# Single-residue variants of a minibinder against UPF0248 protein SAMN04488696_0926

The target is UPF0248 protein SAMN04488696_0926, from the Stenosarchaea group.

Target sequence: MSTAIRSKHPRDILNELKWKDGLDINECNIEYIHRGAPGNTKRISGDNIVDIGHSFFTLVPDTMIPYHRILKIRYKGETIYVKP

Starting binder sequence: NPIKISKKTEREVLKEIIKQGKKAEKKKKKKTLLLDFYDLDGNEESLEVAFSFDENGKLILTFKFYAGDALILEFSMPFSELIQ

Predicted complex (target, then binder):
Amino acid sequence: MSTAIRSKHPRDILNELKWKDGLDINECNIEYIHRGAPGNTKRISGDNIVDIGHSFFTLVPDTMIPYHRILKIRYKGETIYVKP
Amino acid sequence: NPIKISKKTEREVLKEIIKQGKKAEKKKKKKTLLLDFYDLDGNEESLEVAFSFDENGKLILTFKFYAGDALILEFSMPFSELIQ
Repeated sequence: MSTAIRSKHPRDILNELKWKDGLDINECNIEYIHRGAPGNTKRISGDNIVDIGHSFFTLVPDTMIPYHRILKIRYKGETIYVKP
Repeated sequence: NPIKISKKTEREVLKEIIKQGKKAEKKKKKKTLLLDFYDLDGNEESLEVAFSFDENGKLILTFKFYAGDALILEFSMPFSELIQ
């Protein structure tokens, strides 16, 4: 992994992707637990994130999701986070 | 199908629901909140809370409880009844 993304916690990774120069949250993909979906997971691109809060990130239009549901984050096709 | 949780967990879950309900009421915006917690047996349980408005503008909460991946209970109530 390059030194451009140093954070290990999903919230901090998402904030780096959103705010750090040279990174683009729209180029990330997030896989997370969603009960009732096929396989009880969903994958979304980072452009669906409308808020990165203290305890929850929020997906368009209005779904608040706790960070521990995040299973994997990919940036430009490269896996940068996998839930331990 | 009763879920047994600690009084601390119940209080924390309810506190978050009330907090988000007050925000939804103030902004007059629907939202969905996904919550996870452990019961007294150590099993992971999930609660989905949808905040919506009826024809008269009254805030209505719809609860979906999941035991693991299985939806076990769904019901609705006015937010006013939750907070008295």

All structures and binding outcomes described here are computed predictions, with no experimental measurements behind them.

## 1. S to K at position 46

S46, on the binder's second strand, forms a hydrogen bond with R35 in a target loop. With lysine in its place, the variant underperforms the starting design in silico by a wide margin. No reliable bound arrangement is predicted, possibly because a long, positively charged side chain both crowds and repels the arginine. The starting design is retained.

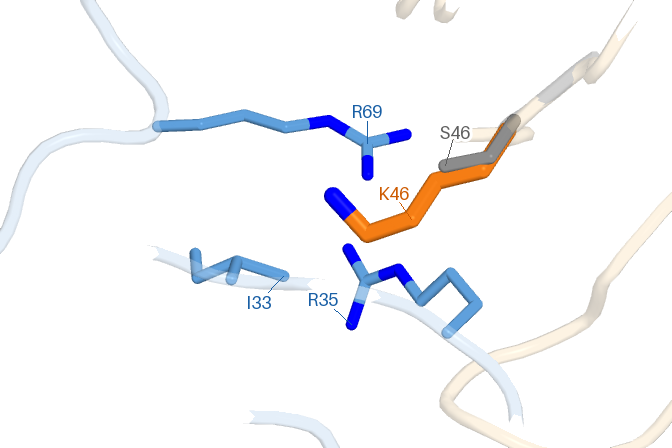
S to K at position 46, overlaid on the earlier design's pose, with the old side chain in gray, the new one in orange and target residues I33, R35 and R69 in blue. In every panel, a dashed line is a polar contact in that particular model; the description keeps to bonds found in a majority of the models.

## 2. D to N at position 69

Binder loop residue D69 makes a salt bridge with target R35, and both rests against and hydrogen-bonds to target N40. Predicted binding is improved over the starting design when it becomes asparagine. The neutral amide hydrogen-bonds to R35 and stays against N40, though without the hydrogen bond to that residue. These contacts do not readily explain the gain. This variant becomes the best design so far.

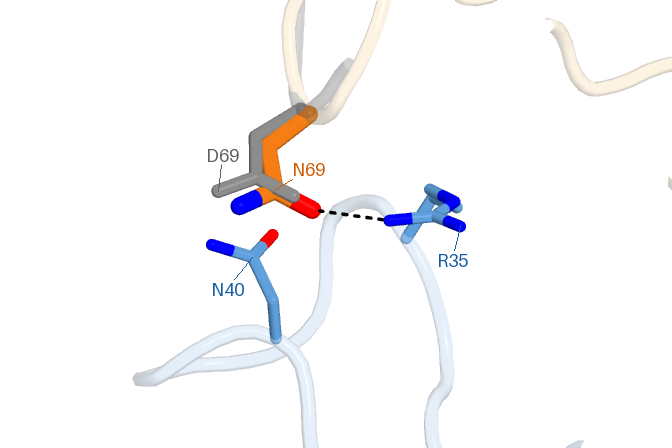
D to N at position 69, with target residues R35 and N40.

## 3. Y to H at position 66

On the binder's third strand, Y66 lies against target R35. The histidine variant comes out behind the best design so far in the prediction. H66 has no persistent contact with the target, and binder N69 shifts its hydrogen bond from target R35 to N40. The smaller ring probably offers the arginine less surface to rest on, and tyrosine is kept.

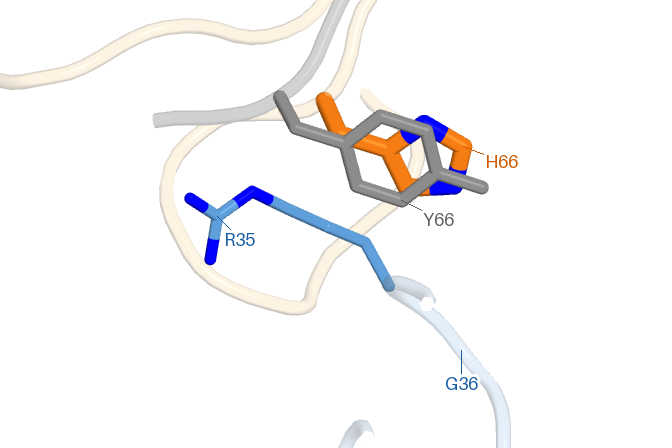
Y to H at position 66, beside target R35 and G36.

## 4. K to P at position 30

K30 sits in a binder loop just before the first strand and only grazes target D62. With proline here, the variant outperforms the best design so far in silico. P30 is just as marginal a neighbor of D62, so direct contacts do not account for the result. Proline restricts the backbone and may steady the entry into the strand that pairs with the target. The edit is carried forward alongside N69.

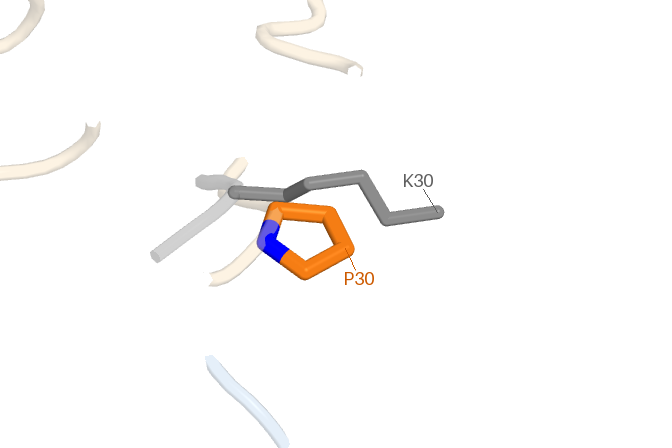
K to P at position 30, with no target residue near enough to be drawn.

## 5. D to Q at position 36

D36, on the binder's first strand, forms a salt bridge with target R69 and both touches and hydrogen-bonds to H68, its neighbor in a target helix. Glutamine sharply reduces predicted binding relative to the best design so far. The variant cannot be placed on the target with confidence. Glutamine can still form hydrogen bonds, but it is longer and uncharged, which suggests that the site depends on aspartate's charge, its short reach, or both. The edit is dropped.

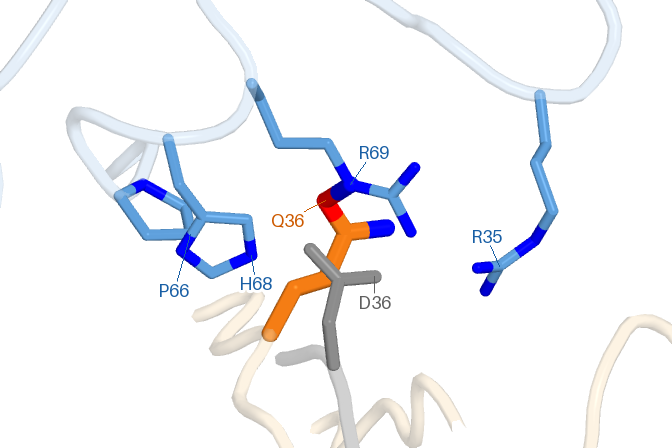
D to Q at position 36, among target residues R35, P66, H68 and R69.

## 6. S to G at position 46

This edit removes the side chain through which binder S46 hydrogen-bonds to target R35. The modelled interface improves on that of the best design so far. G46 itself hardly meets R35, but the arginine gains a salt bridge with binder D36 and a hydrogen bond with the backbone of binder G68, while losing its bond to N69. Clearing space probably lets R35 settle among better partners, a reading that also fits the poor result with lysine. G46 joins P30 and N69 in the best design so far.

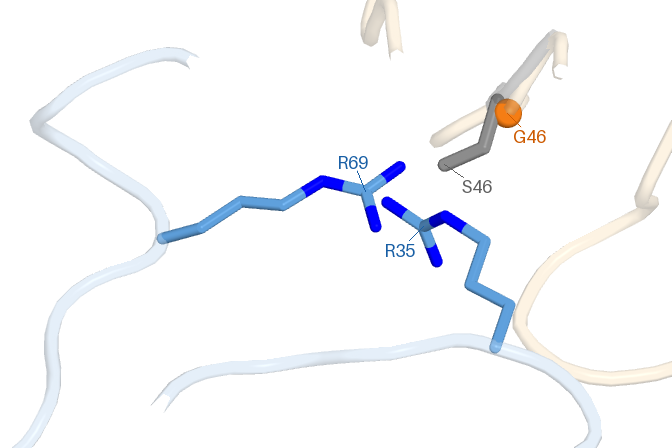
S to G at position 46, with target R35 and R69.

## 7. L to T at position 33

L33, on the binder's first strand, nestles against the target strand residues F56 and M64. Threonine at this position underperforms the best design so far in silico. T33 still reaches F56 but loses M64, so the shorter, more polar side chain appears to cover this hydrophobic patch less well. Leucine stays.

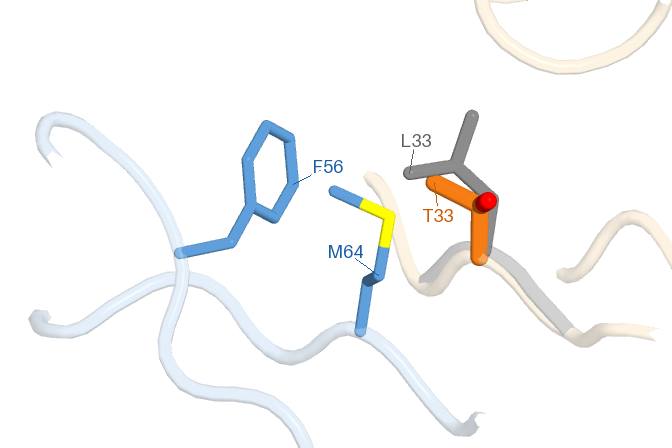
L to T at position 33, next to target F56 and M64.

## 8. D to L at position 36

In the best design so far, binder D36 forms salt bridges with both R35 and R69 of the target, in addition to its contact and hydrogen bond with H68. The leucine variant comes out far behind in the prediction, and no dependable binding geometry emerges. Leucine is branched like aspartate, but its side chain can neither pair with the arginines nor accept a hydrogen bond, which is the likely cause. D36 is retained.

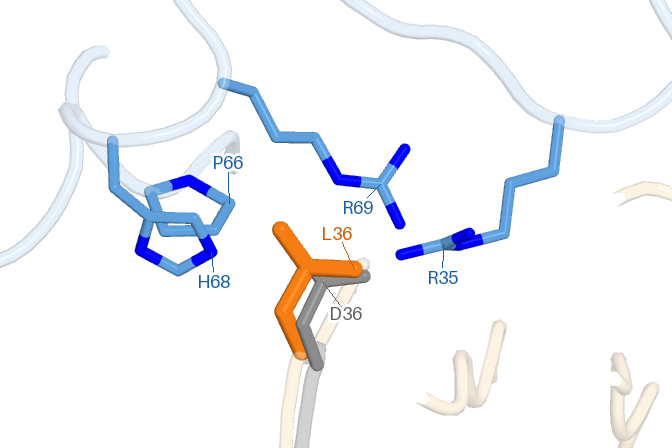
D to L at position 36, overlaid on the earlier design's pose, with target R35, P66, H68 and R69.

## 9. T to I at position 32

T32, on the binder's first strand, makes backbone-to-backbone hydrogen bonds with target D62 and M64 and leans on target T63. Predicted binding is essentially unchanged with isoleucine. I32 preserves all these contacts, and binder N69 regains a hydrogen bond to target R35. Because the strands pair through their main chains, the threonine hydroxyl seems dispensable. The best design so far keeps T32.

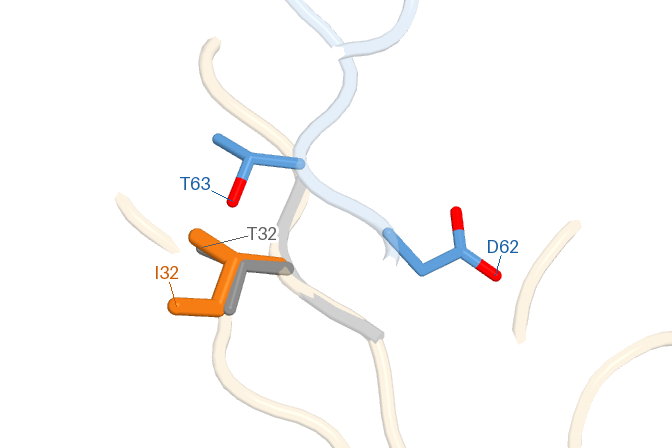
T to I at position 32, alongside target D62 and T63.

## 10. E to Y at position 44

E44, on the binder's second strand, forms a salt bridge with target R35. When tyrosine replaces it, the modelled interface deteriorates relative to the best design so far. Y44 hydrogen-bonds to target H68 instead, and this neutral contact apparently does not make up for the lost charge pair. The edit is not carried forward.

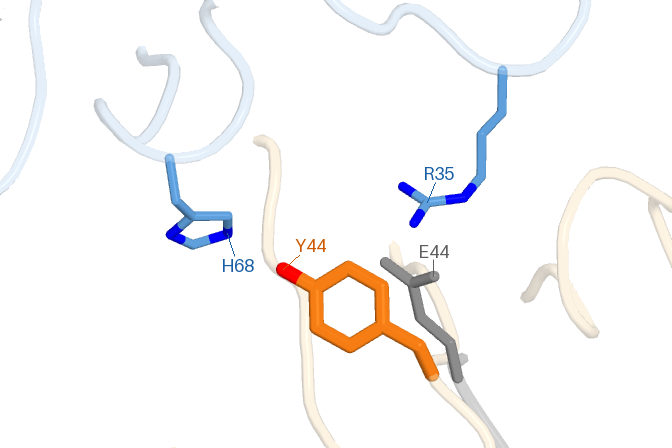
E to Y at position 44, with target R35 and H68.

## 11. Y to E at position 66

Here glutamate replaces binder Y66, the aromatic residue that flanks target R35. Predicted binding is greatly reduced compared with the best design so far. E66 still lies against R35 but forms no salt bridge with it, while binder N69 gains a hydrogen bond to target N40. Together with the histidine variant, this suggests that the position needs a broad aromatic surface, for which an opposite charge is no substitute. Y66 remains.

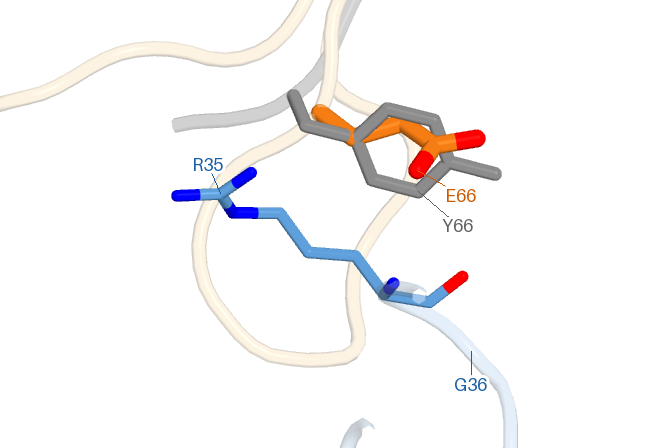
Y to E at position 66, near target R35 and G36.

## 12. T to K at position 32

Lysine takes the place of binder T32, which touches target T63 and pairs through its backbone with target D62 and M64. The variant comes out about level with the best design so far in the prediction. K32 makes the same contacts, as isoleucine does, supporting the inference that the backbone matters more here than the side chain. Threonine is left in place.

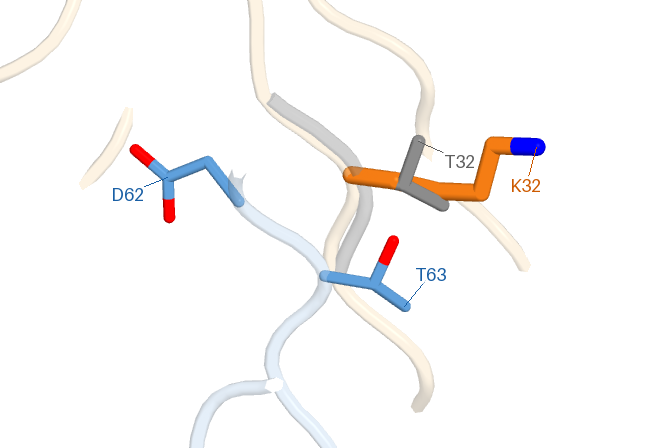
T to K at position 32, with target D62 and T63.

## 13. D to Y at position 36

This edit puts an aromatic ring where binder D36 engages target R35, H68 and R69. In silico, the variant heavily underperforms the best design so far. Its placement on the target is too uncertain to assign contacts. Loss of the negative charge is again the likely cause, and the bulk of tyrosine may add to the cost. The edit is discarded.

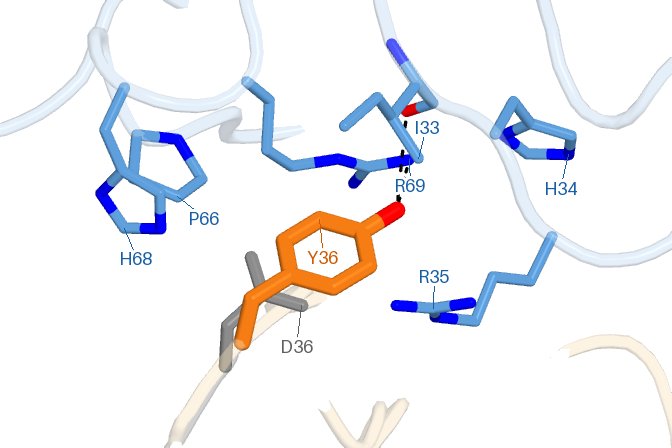
D to Y at position 36, with nearby target residues including R35, P66, H68 and R69.

## 14. L to K at position 34

L34, on the binder's first strand, fits against target T63, I65 and R69, and its backbone hydrogen-bonds to that of target M64. With lysine, the modelled interface deteriorates severely relative to the best design so far. K34 keeps the backbone bond and the contacts with T63 and R69, but it loses I65 and brings a positive charge close to R69. New hydrogen bonds, from K34 to target H34 and from binder N69 to target R35, seem unable to offset the repulsion and the lost hydrophobic contact. L34 is kept.

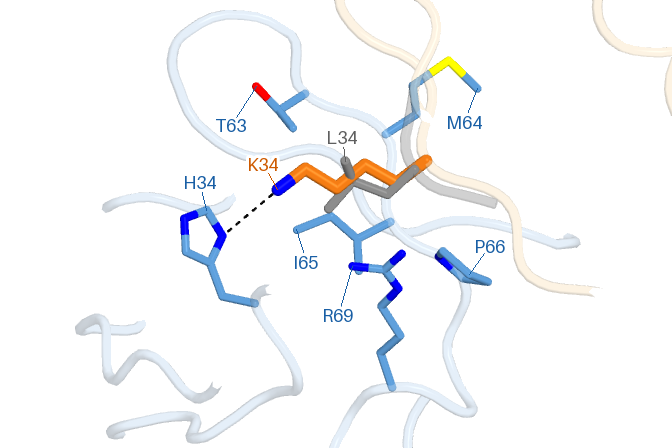
L to K at position 34, with target H34, T63, M64, I65, P66 and R69.

## 15. D to T at position 36

Threonine, a small polar residue, replaces binder D36, which bridges target R35 and R69 and hydrogen-bonds to target H68. The prediction puts this variant far behind the best design so far. T36 retains both the contact and the hydrogen bond with H68, but the salt bridges are gone. Since glutamine, leucine and tyrosine also fare poorly, the negative charge is most likely what this site depends on. Aspartate stays.

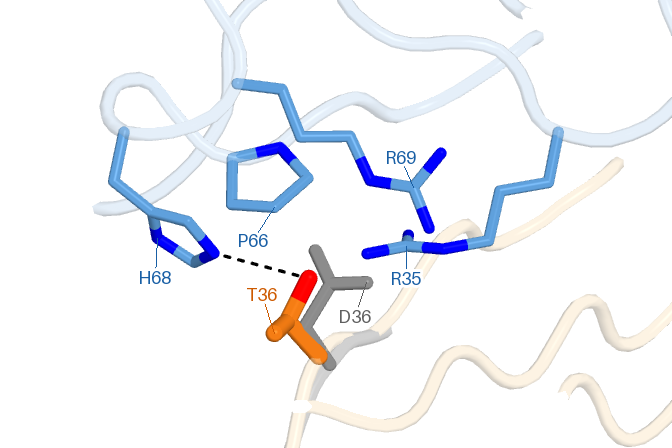
D to T at position 36, beside target R35, P66, H68 and R69.

## 16. E to S at position 16

E16, on the binder's first helix, rests against target F56. Serine leaves predicted binding about the same as that of the best design so far. S16 makes no lasting contact with the target, so the original contact probably contributes little, perhaps because binder L33 and L35 also cover F56. The edit is not adopted.

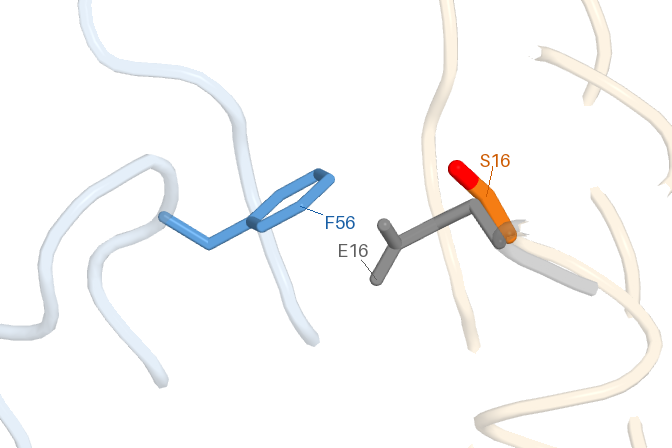
E to S at position 16, with target F56.

## Best design and what the predictions favor

The best design overall is variant 6, which combines K to P at position 30, S to G at position 46 and D to N at position 69. It far outperforms the starting design in silico, and its interface is predicted with confidence.

Final binder sequence: NPIKISKKTEREVLKEIIKQGKKAEKKKKPKTLLLDFYDLDGNEEGLEVAFSFDENGKLILTFKFYAGNALILEFSMPFSELIQ

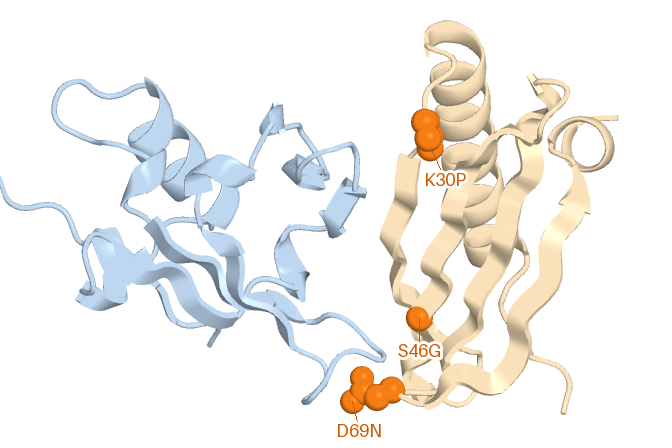
The whole final complex, with the target in pale blue, the binder in pale orange and the side chains that differ from the starting design as orange spheres.

The predictions favor a binder whose first strand pairs with the target backbone at D62 and M64 and covers the adjoining hydrophobic surface. Leucine suits binder position 33, against target F56 and M64, and position 34, against target I65. Position 32 appears to act mainly through its backbone and accepts threonine, isoleucine or lysine, while position 16 can give up its contact at little predicted cost.

Around target R35, H68 and R69, the predictions favor well-placed negative charge, above all aspartate at binder position 36, supported by glutamate at 44. Target R35 is best accommodated with tyrosine at binder position 66 and glycine at 46, which probably leaves it room. Extra acidity is not always helpful, since asparagine is preferred to aspartate at binder position 69. Proline is favored at position 30, possibly for its effect on the loop.

The changes to avoid, according to the predictions, are removing the charge at binder position 36 or 44, placing lysine near the target's arginines at 34 or 46, shortening L33 to threonine, and exchanging Y66 for histidine or glutamate.